The target was the bacterial quinol monooxygenase YgiN. The binder, a nanobody, sat against a helical stretch of it and a neighbouring loop and strand.

Target sequence: MVKFGLLVLLEAKPGKEAEAAAFLKSALPLVEAEPETTAWFGIQIGPSTFGIFDVFPDEAGRQAHLTGKVAAALMEKAADLFQGSPNIQQANVLASKLPK

Starting nanobody: EVQLVESGGGLVQAGGSLRLSCAASGRIFGFIMMGWFRQAPGKERTFVARINWNDGSTYYADSVKGRFTISRDNAKNTVYLQMNSLKPEDTAIYYCAALLLDSGGQIGLYWGQGTQVTVSS

The predicted pose of the binder on its target:
Amino acid sequence: MVKFGLLVLLEAKPGKEAEAAAFLKSALPLVEAEPETTAWFGIQIGPSTFGIFDVFPDEAGRQAHLTGKVAAALMEKAADLFQGSPNIQQANVLASKLPK
Amino acid sequence: EVQLVESGGGLVQAGGSLRLSCAASGRIFGFIMMGWFRQAPGKERTFVARINWNDGSTYYADSVKGRFTISRDNAKNTVYLQMNSLKPEDTAIYYCAALLLDSGGQIGLYWGQGTQVTVSS
């Protein structure tokens, strides 16, 4: 049962939209190596607006993700791809439906 | 109000050493990771080294492995970069970065203003 989440909204720099999309797609193998990340979504909600939403069963899983390779990759690429500094919002999961 | 301040940059001859420091201040509830990035003239900012705050594990770009060492002082909220066997290719502005939990409960990526490192041949 997932109880914890992270939400990141990311605005791509002008001209970096394709690279931002590619970056999110490239993160999937890193997430697949994280057994404590229950679900992870790289999303696009506008031409230059991207996001990540992911969920965990407990705080330990969330902490493992935050110190993991996806967070490190975001830290490494943020200045090149996205406007401003990423802000990662911690979420409580109030309700969820996941595949069984 | 969270601030990262780098120091220790300068001019050095090839083969020499420098030690960079980055002190974090402000209302910080905890660190997740800190690291060093660099930006050479006309190039994009690139990863150099990072340290995970929870277990102290370290990671390095291939170009600096064996020459650079990242370390931390938890009591001072400070990260260091010991740079040995410097090459002209290491010339760049070096930026400190931190992923941390601030007093408002937000997890954010914070950057310092940078310190210049110049390696002459």

Numbering is sequential along each chain, with no antibody scheme. CDR1, CDR2 and part of the framework faced target L66 to E76, while CDR3 ran along target S85 to Q90. Every structure and binding verdict here was computed rather than measured. The baseline was the best design so far, initially the starting nanobody.

The first mutant carried A97S and I107V in CDR3. A97 had grazed target M75, and I107 had rested against L66, I88 and Q90. The mutant was predicted to bind about as tightly as the baseline and was set aside. Both residues kept their contacts, suggesting that a smaller branched side chain sufficed at 107.

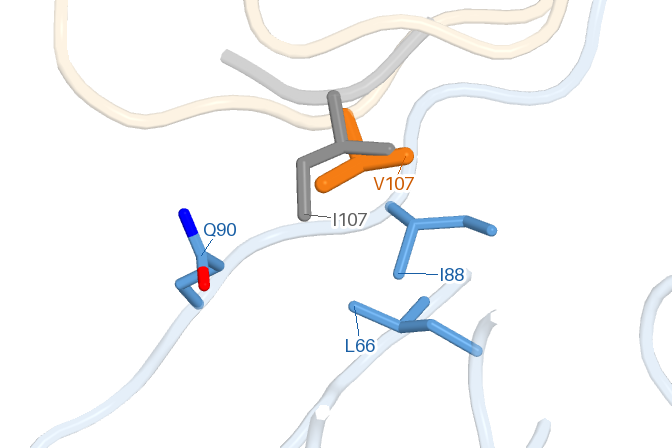
I107V beside target L66, I88 and Q90, with the old side chain gray, the new one orange and target residues blue. Dashes in these pictures mark polar contacts in a single prediction; the text goes by what most predictions agree on, which may be fewer bonds.

Next came I32F and L99K. I32, in CDR1, had leaned on target L66, while L99, in CDR3, had brushed L66, A71, M75 and I88. Predicted recognition was far poorer than in the baseline. No reliable pose emerged; a charge facing that nonpolar patch may have contributed.

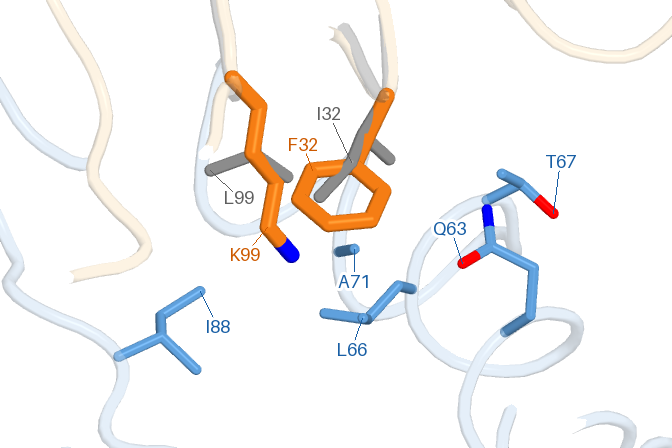
I32F and L99K laid onto the baseline pose, near target L66, A71 and I88.

R50K, L99F and G108Y were combined. R50, in CDR2, had contacted target A72, L99 had skimmed the nonpolar patch, and G108 had grazed P86. Together the mutations weakened the modelled interaction. K50 hydrogen-bonded to the target T67 backbone, F99 met M75 and I88, and Y108 met N87, none of which explained the decline.

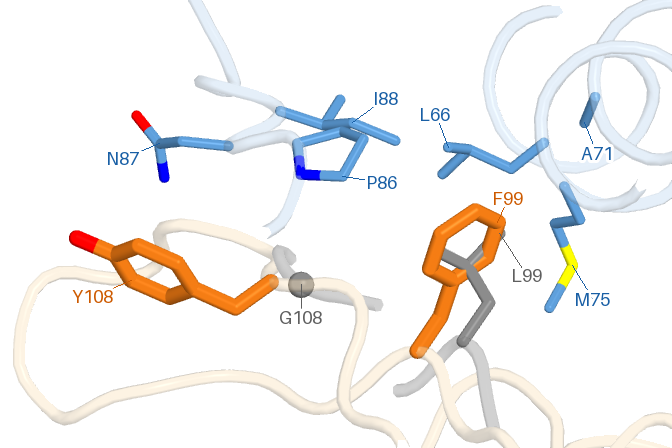
L99F and G108Y near target M75, N87 and I88.

M33N and I107Q replaced side chains lying against target T67 and M75, and against L66, I88 and Q90, respectively. Interaction was predicted to be strongly disfavoured. The binder could not be placed with confidence, plausibly because polar amides suited those largely hydrophobic surfaces poorly.

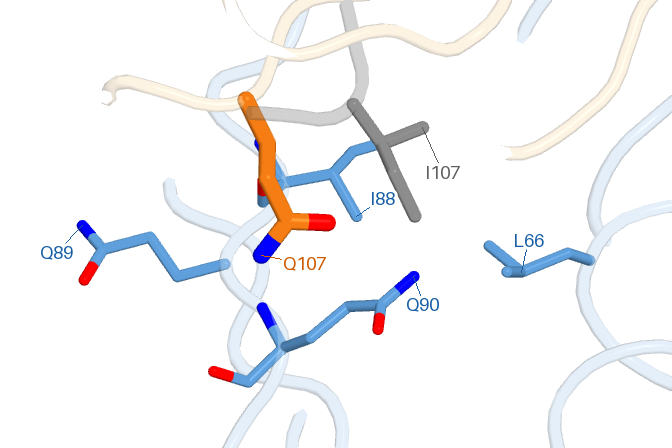
I107Q near target L66, I88 and Q90.

I32E and I107L altered the isoleucines flanking target L66. The pair seemed to hurt predicted binding badly. The pose was uncertain, and either a charge beside L66 or the shifted branching at 107 could have been responsible.

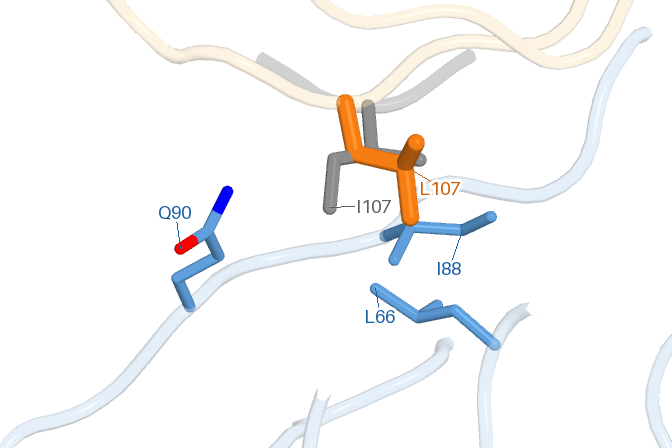
I107L near target L66, I88 and Q90.

I32P, G105I and I107F changed those same isoleucines and a glycine that had grazed target Q90. The mutant was predicted to bind less tightly than the baseline. F107 kept the old contacts and I105 made a backbone hydrogen bond with Q90, but P32 hardly reached L66, a possible source of the loss.

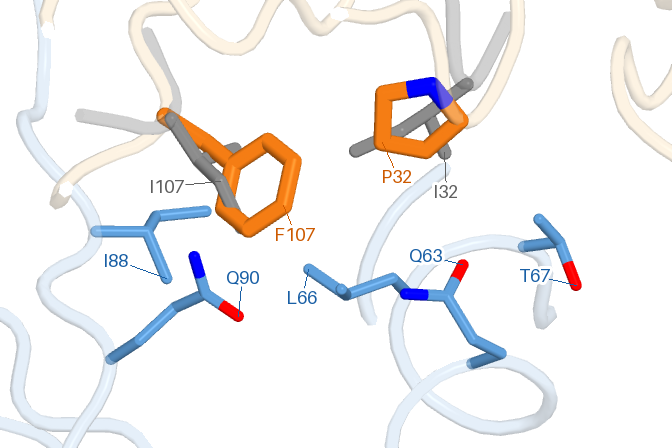
I107F and I32P near target L66, T67, I88 and Q90.

I107L, G108S and L109R rewrote the segment running along target P86 to Q90. L109 had nestled against M75 and P86, its backbone hydrogen-bonded to S85. Computed recognition was far poorer, with no dependable pose. Arginine may have been ill suited to that hydrophobic spot.

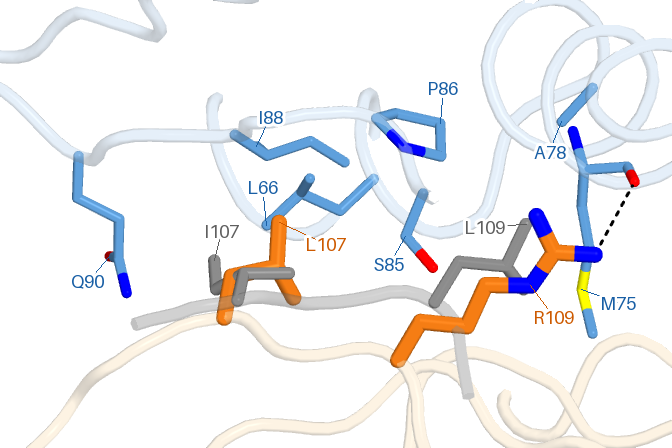
I107L and L109R near target L66, M75, P86 and I88.

I107M, G108L and L109R changed the same segment, with its contacts to target L66, M75, P86 and I88. They greatly weakened the predicted interaction, again leaving the pose unresolved. The shared L109R was a natural suspect, though it was not tested alone.

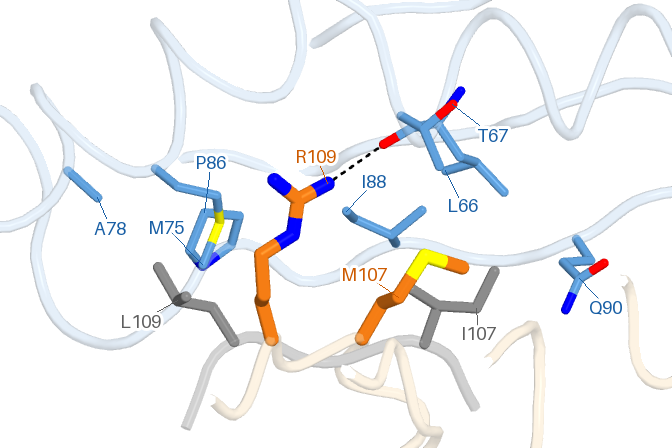
I107M and L109R near target L66, M75, P86 and I88.

M33V shortened the CDR1 side chain lying on target T67 and M75. Interaction was predicted to be essentially unaffected, and the baseline stayed. Valine kept both contacts, so a smaller hydrophobic residue apparently served.

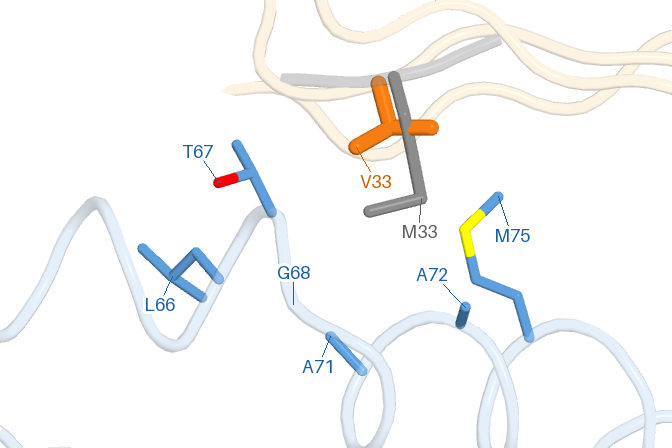
M33V near target T67, A71, A72 and M75.

I32Y replaced the CDR1 isoleucine touching target L66. It seemed to help predicted binding greatly, and this mutant became the baseline. Tyrosine covered both L66 and T67, probably by offering a broad ring to the helix. The gain came despite the loss of binder I107's backbone hydrogen bond with target I88.

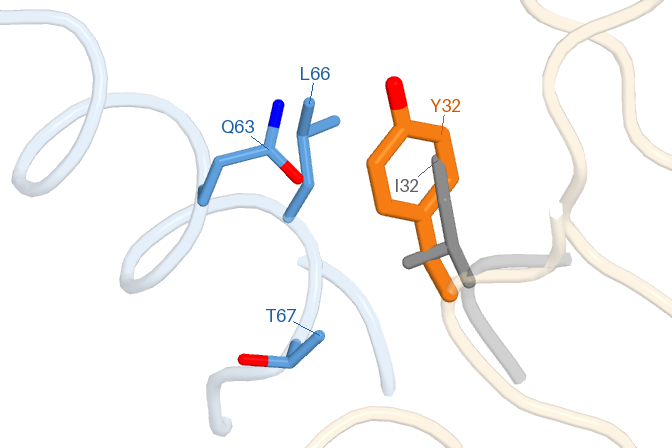
I32Y near target Q63, L66 and T67.

Y32W enlarged the ring lying over target L66 and T67. The mutant was predicted to bind far less tightly than the baseline. Tryptophan kept those contacts and hydrogen-bonded to Q63, while binder G105 lost its backbone bond to target Q90. The bulk may have shifted the binder, but the contacts did not clearly explain so large a drop.

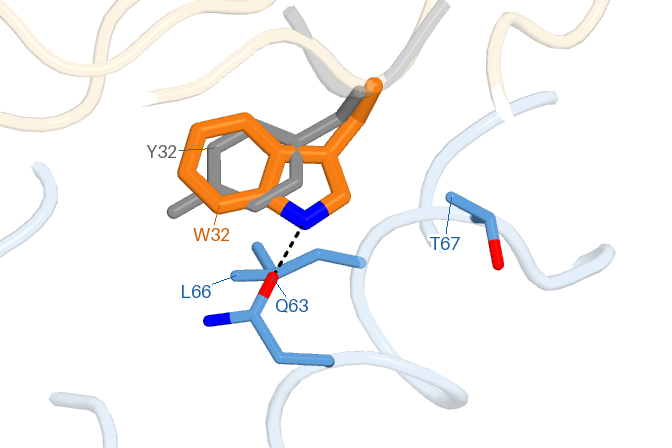
Y32W near target Q63, L66 and T67.

A98P and L99Y changed CDR3 residues in light contact with the patch around target M75. Modelled recognition was far poorer. Y99 met target I88, P98 made no lasting contact, and binder L109 came off target P86. Proline's rigidity or tyrosine's bulk may have distorted the loop.

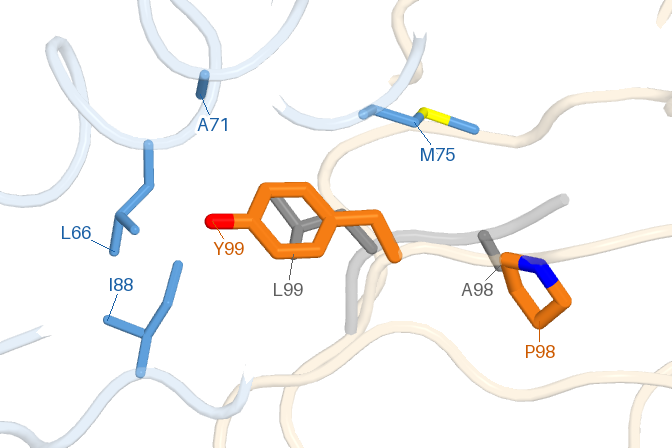
L99Y and A98P near target L66, A71, M75 and I88.

M33A and R50K followed. In this baseline M33 had covered target T67, A71, A72 and M75, and R50 had touched A72. The pair sharply weakened the predicted interaction and gave no trustworthy pose. Alanine probably left the patch underfilled, although lysine may have shared the blame.

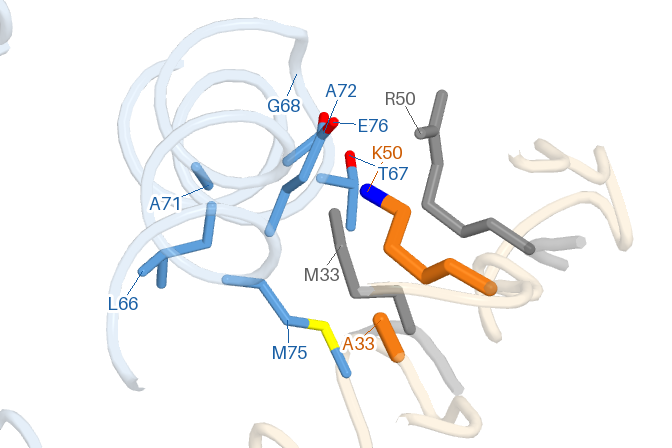
M33A and R50K near target T67, A72, M75 and E76.

G30R and M33F changed a CDR1 glycine with no steady contact and the methionine on that same patch. Interaction was predicted to be favoured, and both mutations entered the baseline. R30 lay against target Q63 and hydrogen-bonded to it, binder Y32 also bonded to Q63, and F33 kept methionine's contacts. Either the polar links or the ring's fit could have supplied the gain.

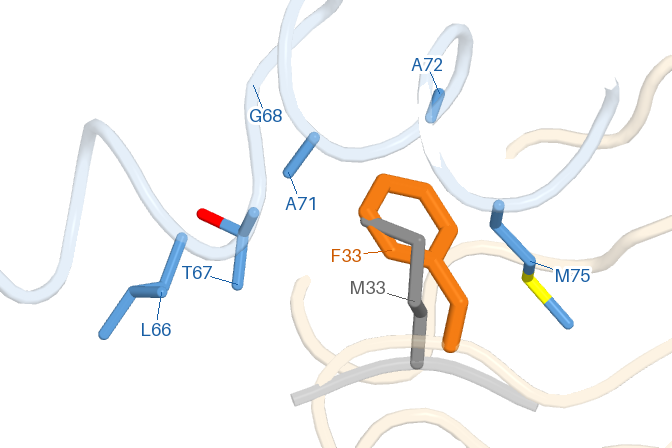
M33F near target T67, A71, A72 and M75.

Y32L and L99W came next. Y32 had engaged target Q63, L66 and T67, while L99 had brushed L66, A71 and I88. The change seemed to hurt predicted binding severely. L32 lost Q63, and W99 pressed against L74, M75 and I88. Losing the tyrosine and crowding the patch were both plausible causes.

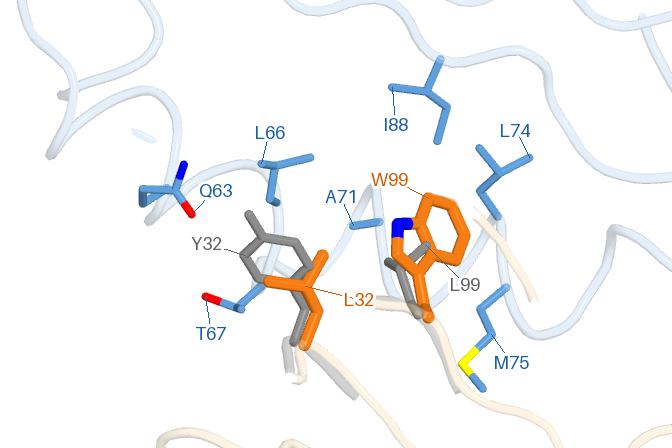
Y32L and L99W near target Q63, L66, L74, M75 and I88.

Of the residues changed by F29S, G104S and L109I, only L109 had steadily touched the target, at M75, S85 and P86. The mutant was predicted to bind more tightly and became the baseline. I109 kept the same contacts and neither serine engaged the target, so the contacts did not reveal which mutation helped.

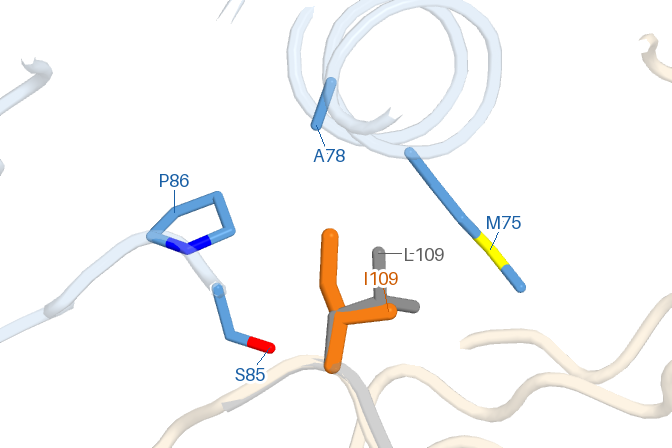
L109I near target M75, S85 and P86.

G105N added a side chain where the binder backbone had hydrogen-bonded to target Q90. Predicted recognition was about equal to the baseline's, and glycine stayed. Asparagine added its own hydrogen bond to Q90, which perhaps only replaced bonds to water.

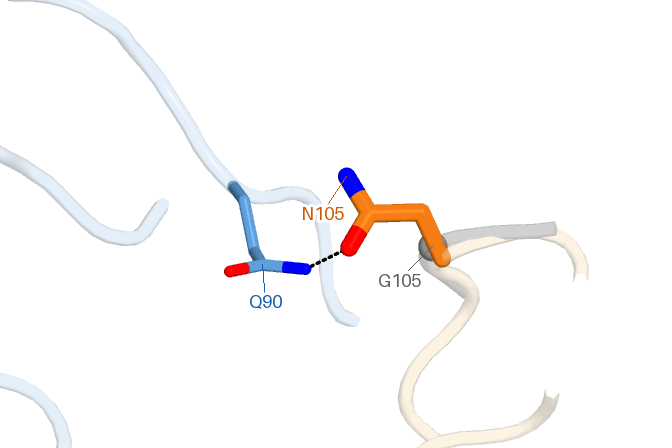
G105N near target Q90.

F33M and R50W were paired. F33 had covered target T67, A71, A72 and M75, while R50 had touched A72 and by now formed a salt bridge with E76. The pair greatly weakened the computed interaction. M33 lost A71, W50 kept only A72, and binder Y32 and I109 lost hydrogen bonds. Removing the charge pair likely mattered, though it could not be separated from the reversion.

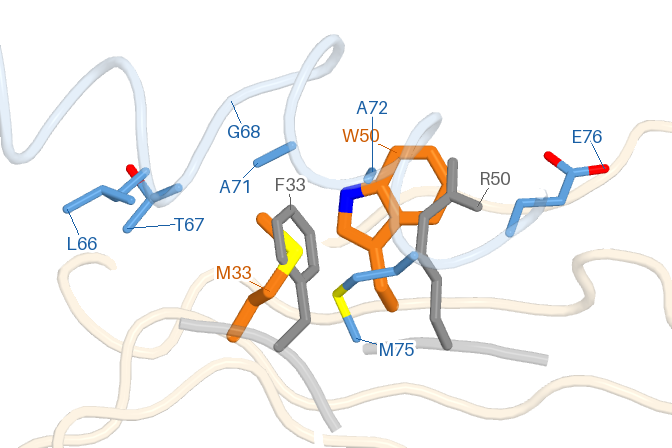
F33M and R50W near target A71, A72, M75 and E76.

N52L replaced the CDR2 amide that had hydrogen-bonded to the target T67 backbone. Interaction was predicted to be strongly disfavoured. Leucine touched T67 but could not make that bond, the likely cause. Binder I109 also lost its bond to target S85, and binder W111 its contact with A79.

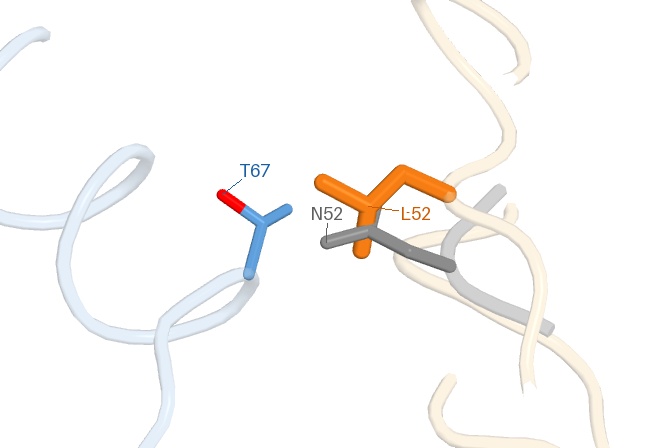
N52L near target T67.

The best design carried F29S, G30R, I32Y, M33F, G104S and L109I. It was predicted to bind far better than the start, with a confidently modelled interface.

Final nanobody: EVQLVESGGGLVQAGGSLRLSCAASGRISRFYFMGWFRQAPGKERTFVARINWNDGSTYYADSVKGRFTISRDNAKNTVYLQMNSLKPEDTAIYYCAALLLDSSGQIGIYWGQGTQVTVSS

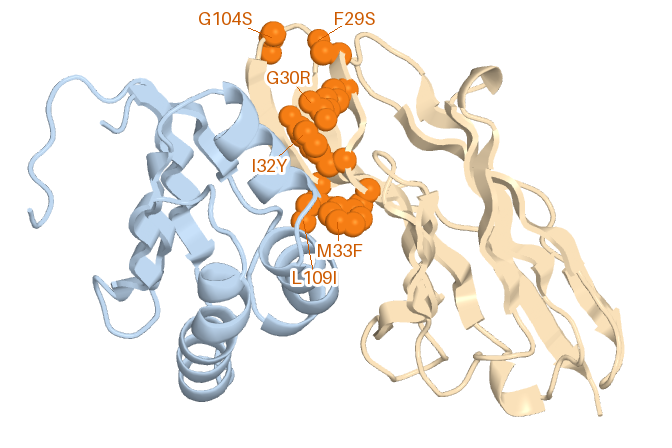
The final complex, with the target pale blue, the binder pale orange and side chains differing from the start as orange spheres.

The predictions favoured a binder that covered YgiN's hydrophobic surface and met the polar groups around it. The clearest preference was tyrosine at binder position 32, over target Q63, L66 and T67. Position 33 suited a hydrophobic side chain against T67 and M75, with phenylalanine doing best when introduced alongside R30, which reached Q63. In CDR2, the favoured residues were N52, bonded to the target T67 backbone, and R50, paired with target E76. CDR3 suited branched aliphatic residues: isoleucine or valine at 107 against target L66 and I88, and isoleucine or leucine at 109 against M75 and P86. Framework F37, E44, F47 and W111 also made contacts but were never varied.

The predictions argued directly against tryptophan at 32 and leucine at 52. With less certainty, since the mutations came in combinations, they disfavoured charges at 32, 99 and 109, polar amides at 33 and 107, alanine at 33, aromatic rings at 99, and replacing R50. Extra contacts alone did not reliably improve predicted binding.